Nanobody replacements against a Bacteroidota Rieske domain protein

The target is a Rieske domain-containing protein from Bacteroidota, and the sequence used here may be just one domain of it. The binding site spans strands and loops, with an exposed tryptophan, a methionine-proline patch and several polar or charged groups.

Target sequence: MKWIAINKNELKDMPIQILVVEGKKICLVHYNDEYFATSAKCPHAGADISQGWCESGYLVCPFHRYKYNLETGRGVAGQGDYIEKYSVKENENQLLIGLTESWWKRILGFII

Starting nanobody (VHH, 112 residues): EVQLVESGGGLVQAGGSLRLSCVASGITLSGKNLAWYRQPPGNERDWVATIIGSDGRPADSVKGRFTVSRDNAKNTLYLQMNSLEPEDTATYYCWDNTDKIWGQGTLVTVSS

Predicted structure:
């Protein structure tokens, strides 16, 4: 796992925003004084999930109201789906977003 | 210049009602995904309600007490707050989730 540091001063003051981390679009969520990171696309229909909202510990897609648990990425019962989630650590000045090395190594190896 | 300006906040006794307004200038609210957030003293902003089209969805903590609506002809978002409780004390913010724009905020204080 590769940890990428983001300076908190560079974050916008908003509940949900898109970050580009090592060329990958990440949905960063600020909910209940914690940060969570998911893929930028809703797994159901590919909508921009940053246009949604958070309720009761779930990230809600605006298009079809699909819900994904912020801590696990699992869809609510009956959805049968999952949004990709990235590990987040924070200290006073930074967020650290965890990316799996094997994924982007395969991408980089393809380009070269 | 694009602005969202809230009004209708103030001091109210528990059990009372207030109606908040958010008037936009420099943009049109029609077709936008809009929301209300609130920031209790010393805390982070919390989601209150979202409206997409005419479909309003309140947070569980305010369901049955708060109603979000819009008047596209007046370029205005509303929050009707009934049965107010001291824990509803907060600065209330209008949020255009489509354009990622915050309002200035309006203070609501609920006394017991």

Numbering runs sequentially along each chain, with no antibody scheme. All structures and binding changes here are computed predictions, not measurements.

In the starting model, the binder's Trp47, Thr50, Ile52 and Arg57 gather around target Trp53. Its Tyr37, Trp95, Lys100 and Trp102 cover target Met14 and Pro15, while its Asn97 hydrogen-bonds to the backbone of target Gln51 and Gly52. Each variant is built on and compared with the template, meaning the best design so far. Replacements always refer to the binder.

1. The binder bearing Arg57Tyr is predicted to outperform the starting design by a wide margin. In CDR2, the arginine lies against target Trp53 and forms a salt bridge with Glu55, but it also sits near the positive Arg65 and Lys67. Tyrosine packs against both Trp53 and Arg65. A neutral ring probably suits these flat side chains and relieves the repulsion, enough to outweigh losing both that salt bridge and the one from binder Asp55 to target Arg65. This variant becomes the template.

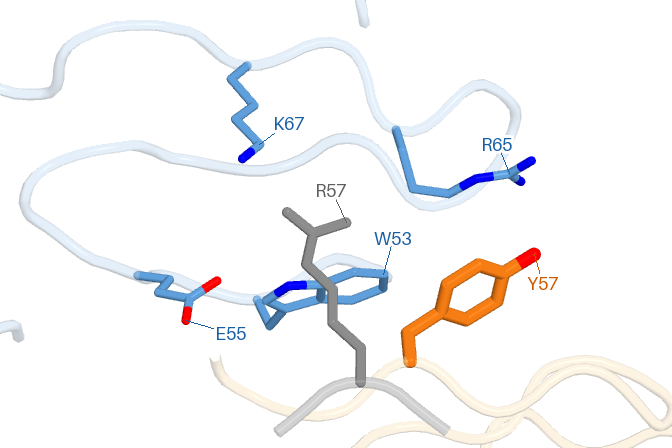
Arg57Tyr beside target Trp53, Glu55, Arg65 and Lys67, with the old side chain in gray, the new one in orange and target residues in blue. Dashes in these pictures mark polar contacts in a single prediction; the discussion ignores those that don't recur across predictions.

2. Gly53Ser leaves the binder about as sticky toward the target in the prediction. Neither glycine nor serine makes a lasting target contact from this CDR2 position, so the added hydroxyl seems to have nothing to work with. The template keeps glycine.

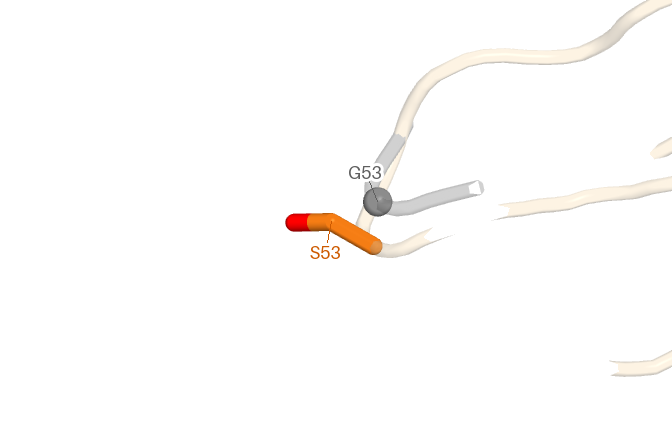
Gly53Ser, with no target residue near enough to draw.

3. Relative to the template, Thr50Met + Ile52Phe makes a much poorer predicted binder. Both original CDR2 residues rest on target Trp53, and the isoleucine also reaches Pro62. The variant cannot be placed on the target with confidence. Larger side chains may crowd this spot, though either replacement could be responsible, and neither is kept.

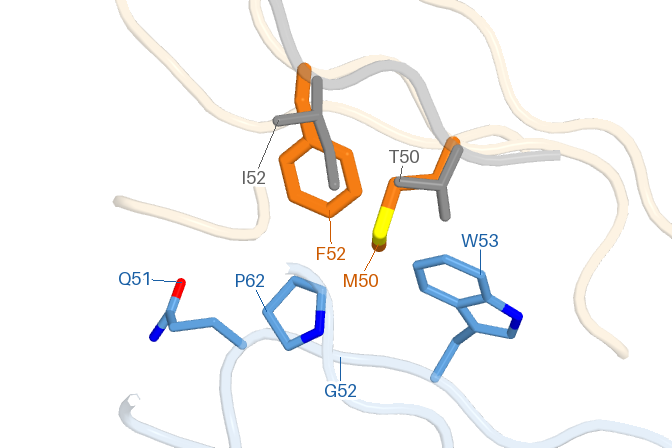
Ile52Phe and Thr50Met with target Gln51, Gly52, Trp53 and Pro62.

4. The binder bearing Ala59Lys + Thr98Gln is expected to perform like the template. Before and after, position 59 in CDR2 only grazes target Glu55, and position 98 in CDR3 only grazes target Gln51. Lysine could in principle pair with the glutamate, but no salt bridge appears. The template is unchanged.

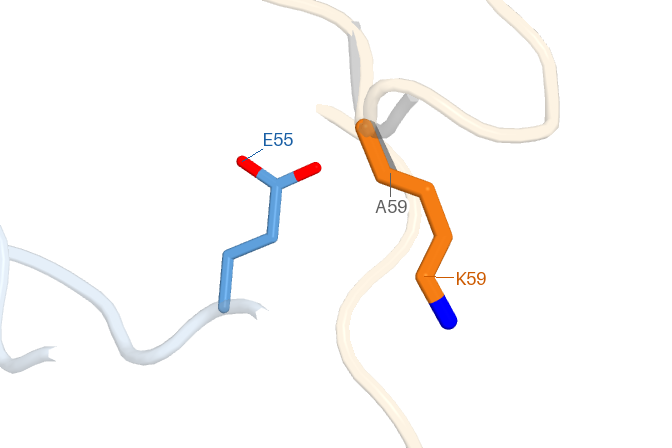
Ala59Lys near target Glu55.

5. Pro58Tyr renders the binder less sticky in the model. The CDR2 proline has no regular contact with the target, and tyrosine merely brushes target Glu55. Meanwhile, the template's backbone hydrogen bond between binder Asp60 and target Glu55 disappears. The bulky ring may disturb this stretch of the binder, and it is not kept.

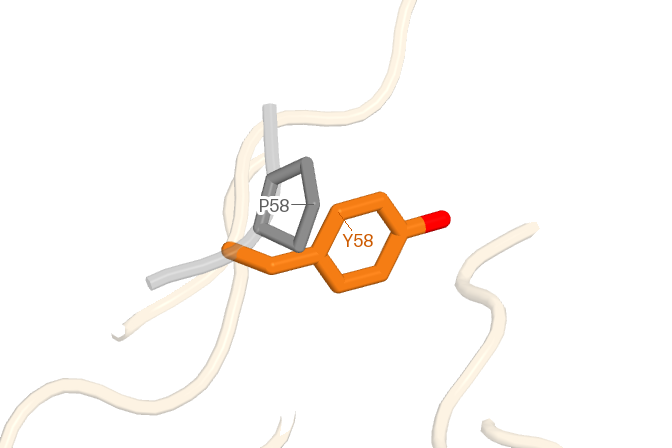
Pro58Tyr, with no target residue within drawing range.

6. Compared with the template, Tyr57Leu + Asn97Lys gives a far weaker predicted binder. The pair removes the ring lying on target Trp53 and Arg65, along with the CDR3 amide that packs against target Gln51 and hydrogen-bonds to its backbone. No reliable binding arrangement emerges, and this variant cannot tell us which loss matters more. Both are discarded.

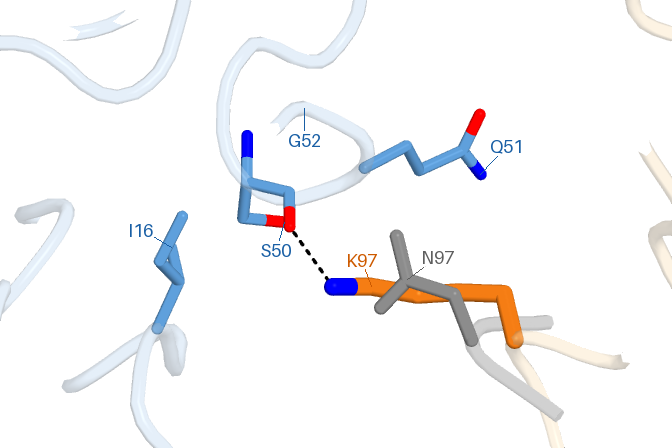
Asn97Lys with target Ile16, Ser50, Gln51 and Gly52.

7. The binder bearing Asn97Gly + Thr98Asn is predicted to underperform the template. Glycine gives up the hydrogen bond and packing at target Gln51, retaining only faint contact with it and Ser50, while position 98 stays marginal. Binder Lys100 gains packing and a hydrogen bond at target Ser50, but binder Asp60 loses its bond to target Glu55. The missing Asn97 side chain is a plausible cause, although it is not tested alone. The template stands.

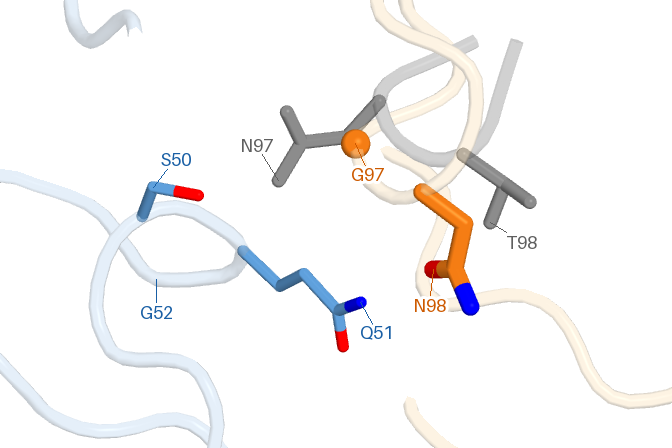
Asn97Gly and Thr98Asn beside target Ser50, Gln51 and Gly52.

8. Thr50Trp + Asn97His makes the modelled binder far less sticky. Rings now stand in for the small threonine against target Trp53 and the asparagine against target Gln51. Either might be too large, but the placement is too uncertain to show new contacts. Neither carries forward.

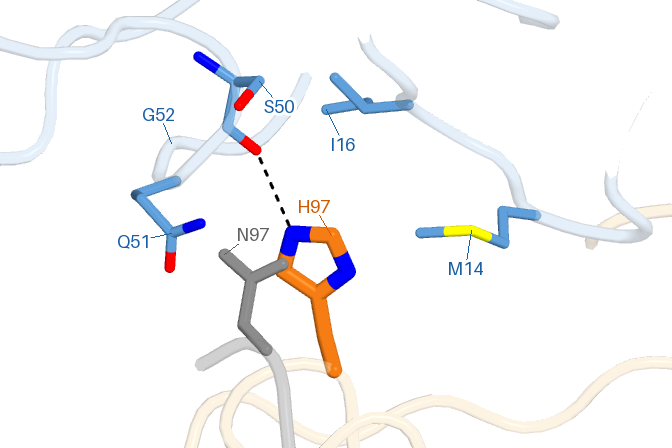
Asn97His with target Met14, Ile16, Ser50, Gln51 and Gly52.

9. Against the template, Thr50Ile + Asn97Gly yields a much poorer binder by prediction, again without a dependable arrangement on the target. The variant removes the amide at target Gln51 and puts a larger, purely hydrophobic group beside target Trp53. Asn97Gly costs less with its partner in variant 7, which hints that Thr50Ile adds to the damage. The pair is dropped.

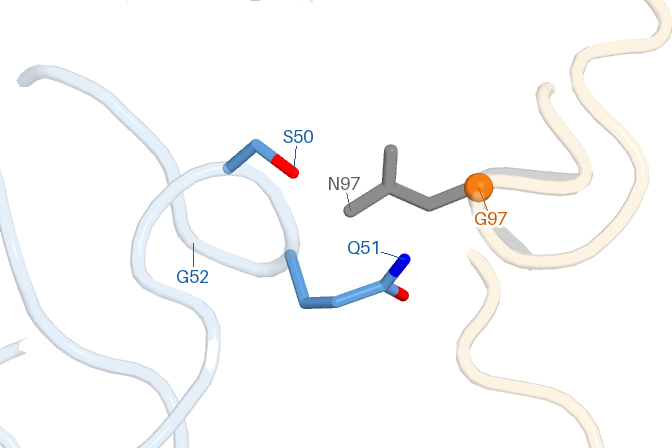
Asn97Gly laid onto the template's pose, with target Ser50, Gln51 and Gly52.

10. The binder bearing Asn33Asp + Tyr57Trp is expected to fall short of the template. Tryptophan still lies on target Trp53 and Arg65, but the aspartate in CDR1 loses asparagine's light contact with target Gln51 and Pro62. Binder Ile52 also comes off target Pro62, and binder Asn97 stops packing on target Gln51. Either the new charge or the bigger ring could be shifting the fit, and neither is adopted.

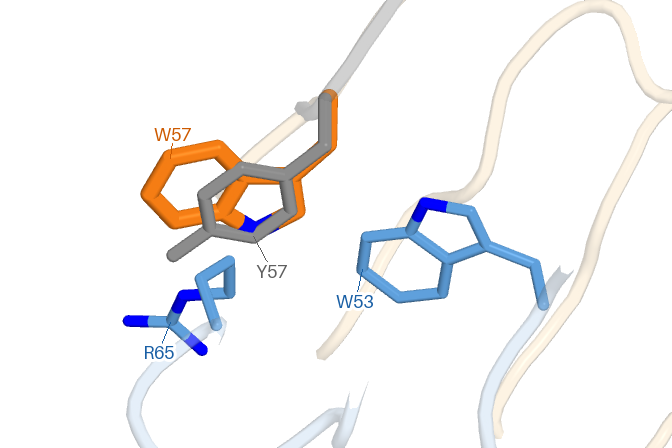
Tyr57Trp against target Trp53 and Arg65.

11. Asn33Gly lowers the binder's predicted stickiness. Glycine loses the slight contact with target Gln51 and Pro62, although binder Asn97 gains a hydrogen bond to that glutamine. These small changes do not fully explain the result, but they suggest that the asparagine does more than its light touch implies. It stays in the template.

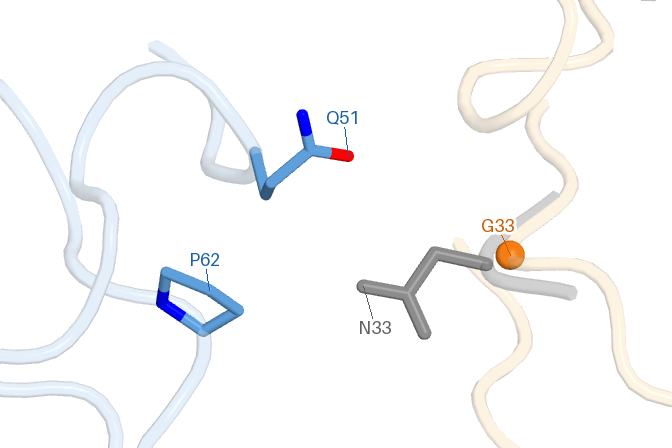
Asn33Gly near target Gln51 and Pro62.

12. Relative to the template, Thr28Ser + Ser54Asp makes a roughly equivalent predicted binder. These CDR1 and CDR2 positions have no consistent target contact in either form, which probably explains why even an added negative charge goes unnoticed. The template remains as it is.

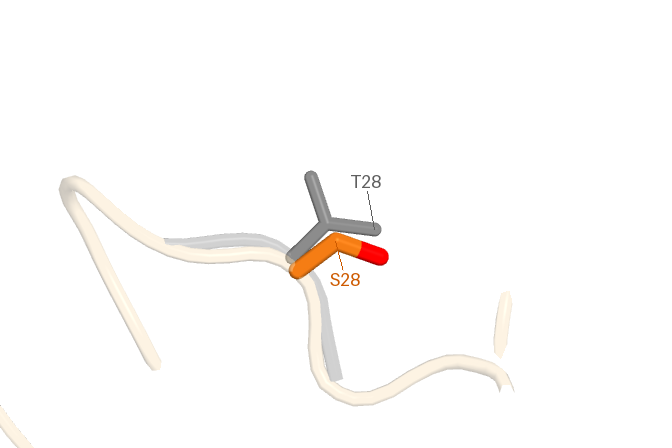
Thr28Ser, with no target residue close enough to show.

13. The binder bearing Thr98Ser performs about like the template in the model. Serine keeps the hydroxyl, drops a methyl group and skims target Gln51 just as threonine does. The methyl seems to contribute little here, and the replacement is not taken up.

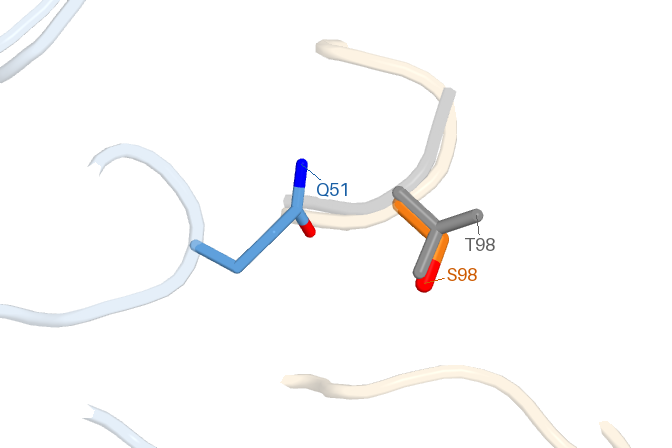
Thr98Ser beside target Gln51.

14. Ile52Gly renders the binder far less sticky in the prediction. Removing the side chain takes away hydrophobic packing against target Trp53 and Pro62, and no convincing complex is found. The isoleucine probably helps seat CDR2 on this surface, though glycine may also loosen the loop itself. The template keeps Ile52.

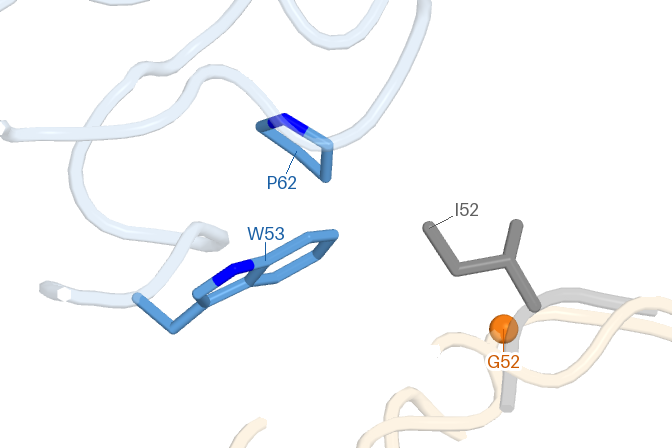
Ile52Gly with target Trp53 and Pro62.

15. Compared with the template, Tyr57Leu makes a much poorer predicted binder. Leucine still reaches target Trp53 and Arg65, and binder Asn97 gains a hydrogen bond to target Gln51, but binder Ile52 loses its packing on target Trp53 and Pro62. Hydrophobic contact alone seems insufficient at position 57, where a flat ring may support the surrounding fit better. Tyrosine stays.

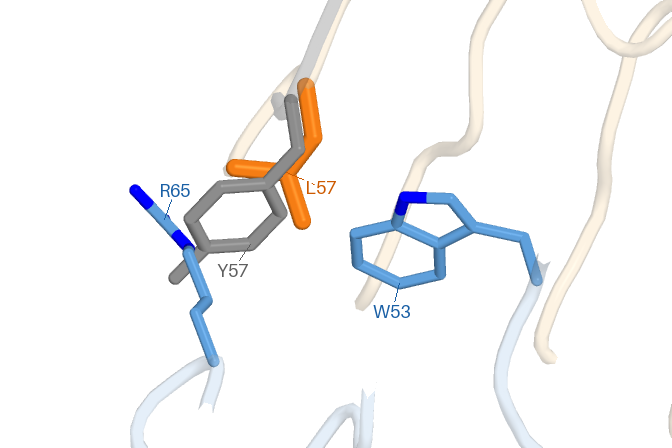
Tyr57Leu against target Trp53 and Arg65.

16. The binder bearing Asn33Val + Ile52Val is predicted to underperform the template by a long way. Valine at 52, one carbon shorter, only just reaches target Trp53 and Pro62. Valine at 33 brushes target Gln51 but no longer Pro62, and the bond from binder Asp60 to target Glu55 is lost. Either valine could account for the drop, and both are set aside.

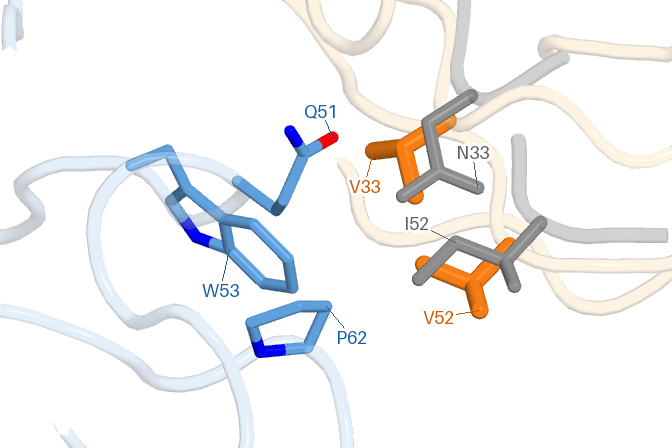
Ile52Val and Asn33Val with target Gln51, Trp53 and Pro62.

17. Asn33Val alone makes the modelled binder much less sticky. It could therefore explain the previous result without Ile52Val. The contacts say little about why, since valine still grazes target Gln51 and loses only a faint touch on Pro62. A branched, nonpolar group may be a poor neighbor for the glutamine's amide. The template retains asparagine.

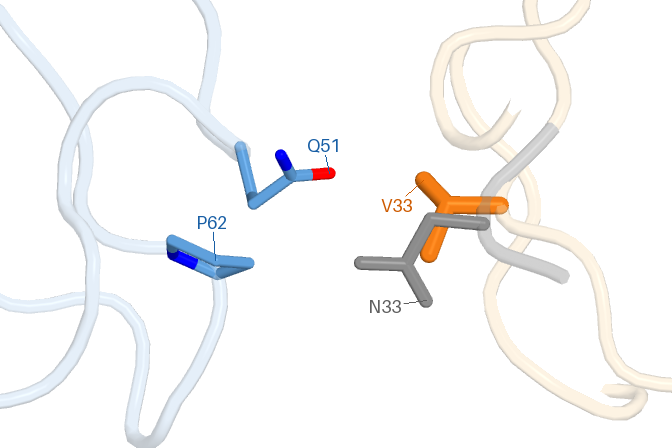
Asn33Val near target Gln51 and Pro62.

18. Relative to the template, Tyr57Gln gives a far poorer predicted binder. Glutamine keeps contact with target Trp53 but not Arg65, and binder Ile52 also slips off the tryptophan. Being neutral and polar is apparently not enough, which again points to the value of tyrosine's ring. The replacement is dropped.

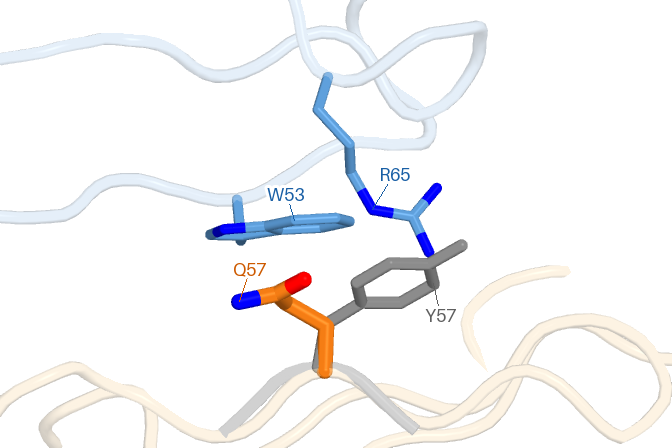
Tyr57Gln with target Trp53 and Arg65.

19. The binder bearing Pro58Ala + Trp95Leu is predicted to outperform the template by a wide margin. Alanine, like proline, makes no lasting target contact, and leucine in CDR3 packs on target Met14 as tryptophan does. The differences lie elsewhere: binder Asn33 and Thr98 gain hydrogen bonds to target Gln51, binder Trp102 gains packing on target Met14, and binder Ile52 leaves target Trp53. The smaller leucine may let its neighbors settle closer, or alanine may relax CDR2, but the two effects cannot be separated. This variant becomes the template.

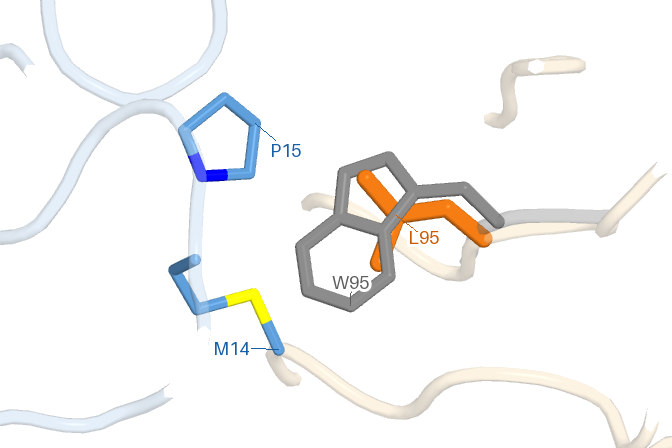
Trp95Leu beside target Met14 and Pro15.

The best design overall carries Arg57Tyr + Pro58Ala + Trp95Leu. It is predicted to bind far better than the starting nanobody, with a confidently modelled interface.

Final sequence: EVQLVESGGGLVQAGGSLRLSCVASGITLSGKNLAWYRQPPGNERDWVATIIGSDGYAADSVKGRFTVSRDNAKNTLYLQMNSLEPEDTATYYCLDNTDKIWGQGTLVTVSS

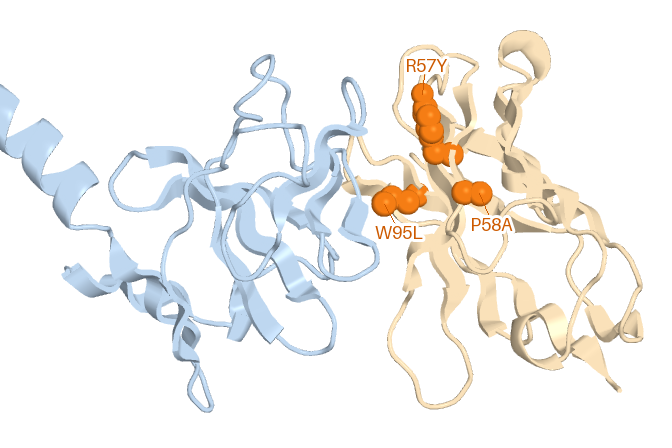
The whole final complex, with the target in pale blue, the binder in pale orange and the side chains that differ from the start as orange spheres.

So what does this target want? Around its Trp53, Pro62 and Arg65, the predictions favor an aromatic ring at binder position 57, specifically tyrosine, which in the final model also hydrogen-bonds to the arginine. They favor keeping a medium-sized hydrophobic side chain, isoleucine, at 52. The small Thr50 is also best left alone, although its replacements are only tested in pairs.

At target Gln51, the predictions favor neutral polar partners: asparagine at binder 33 and, on evidence from paired replacements, at 97. Binder Thr98 joins them in the final model, although serine or glutamine is tolerated there in the earlier template. Target Met14 and Pro15 take nonpolar packing from binder Tyr37, Leu95 and Trp102, with Leu95 favored in combination with Ala58. The framework also supplies Trp47 against target Trp53, a salt bridge from Arg45 to target Asp13 and a backbone bond from Asp60 to target Glu55, none of them tested by replacement.

The predictions argue against arginine, leucine or glutamine at binder 57, glycine at 52, glycine or valine at 33, and a bulky tyrosine at 58. The replacements tried at binder 28, 53, 54 and 59, where target contact is faint or absent, make little predicted difference.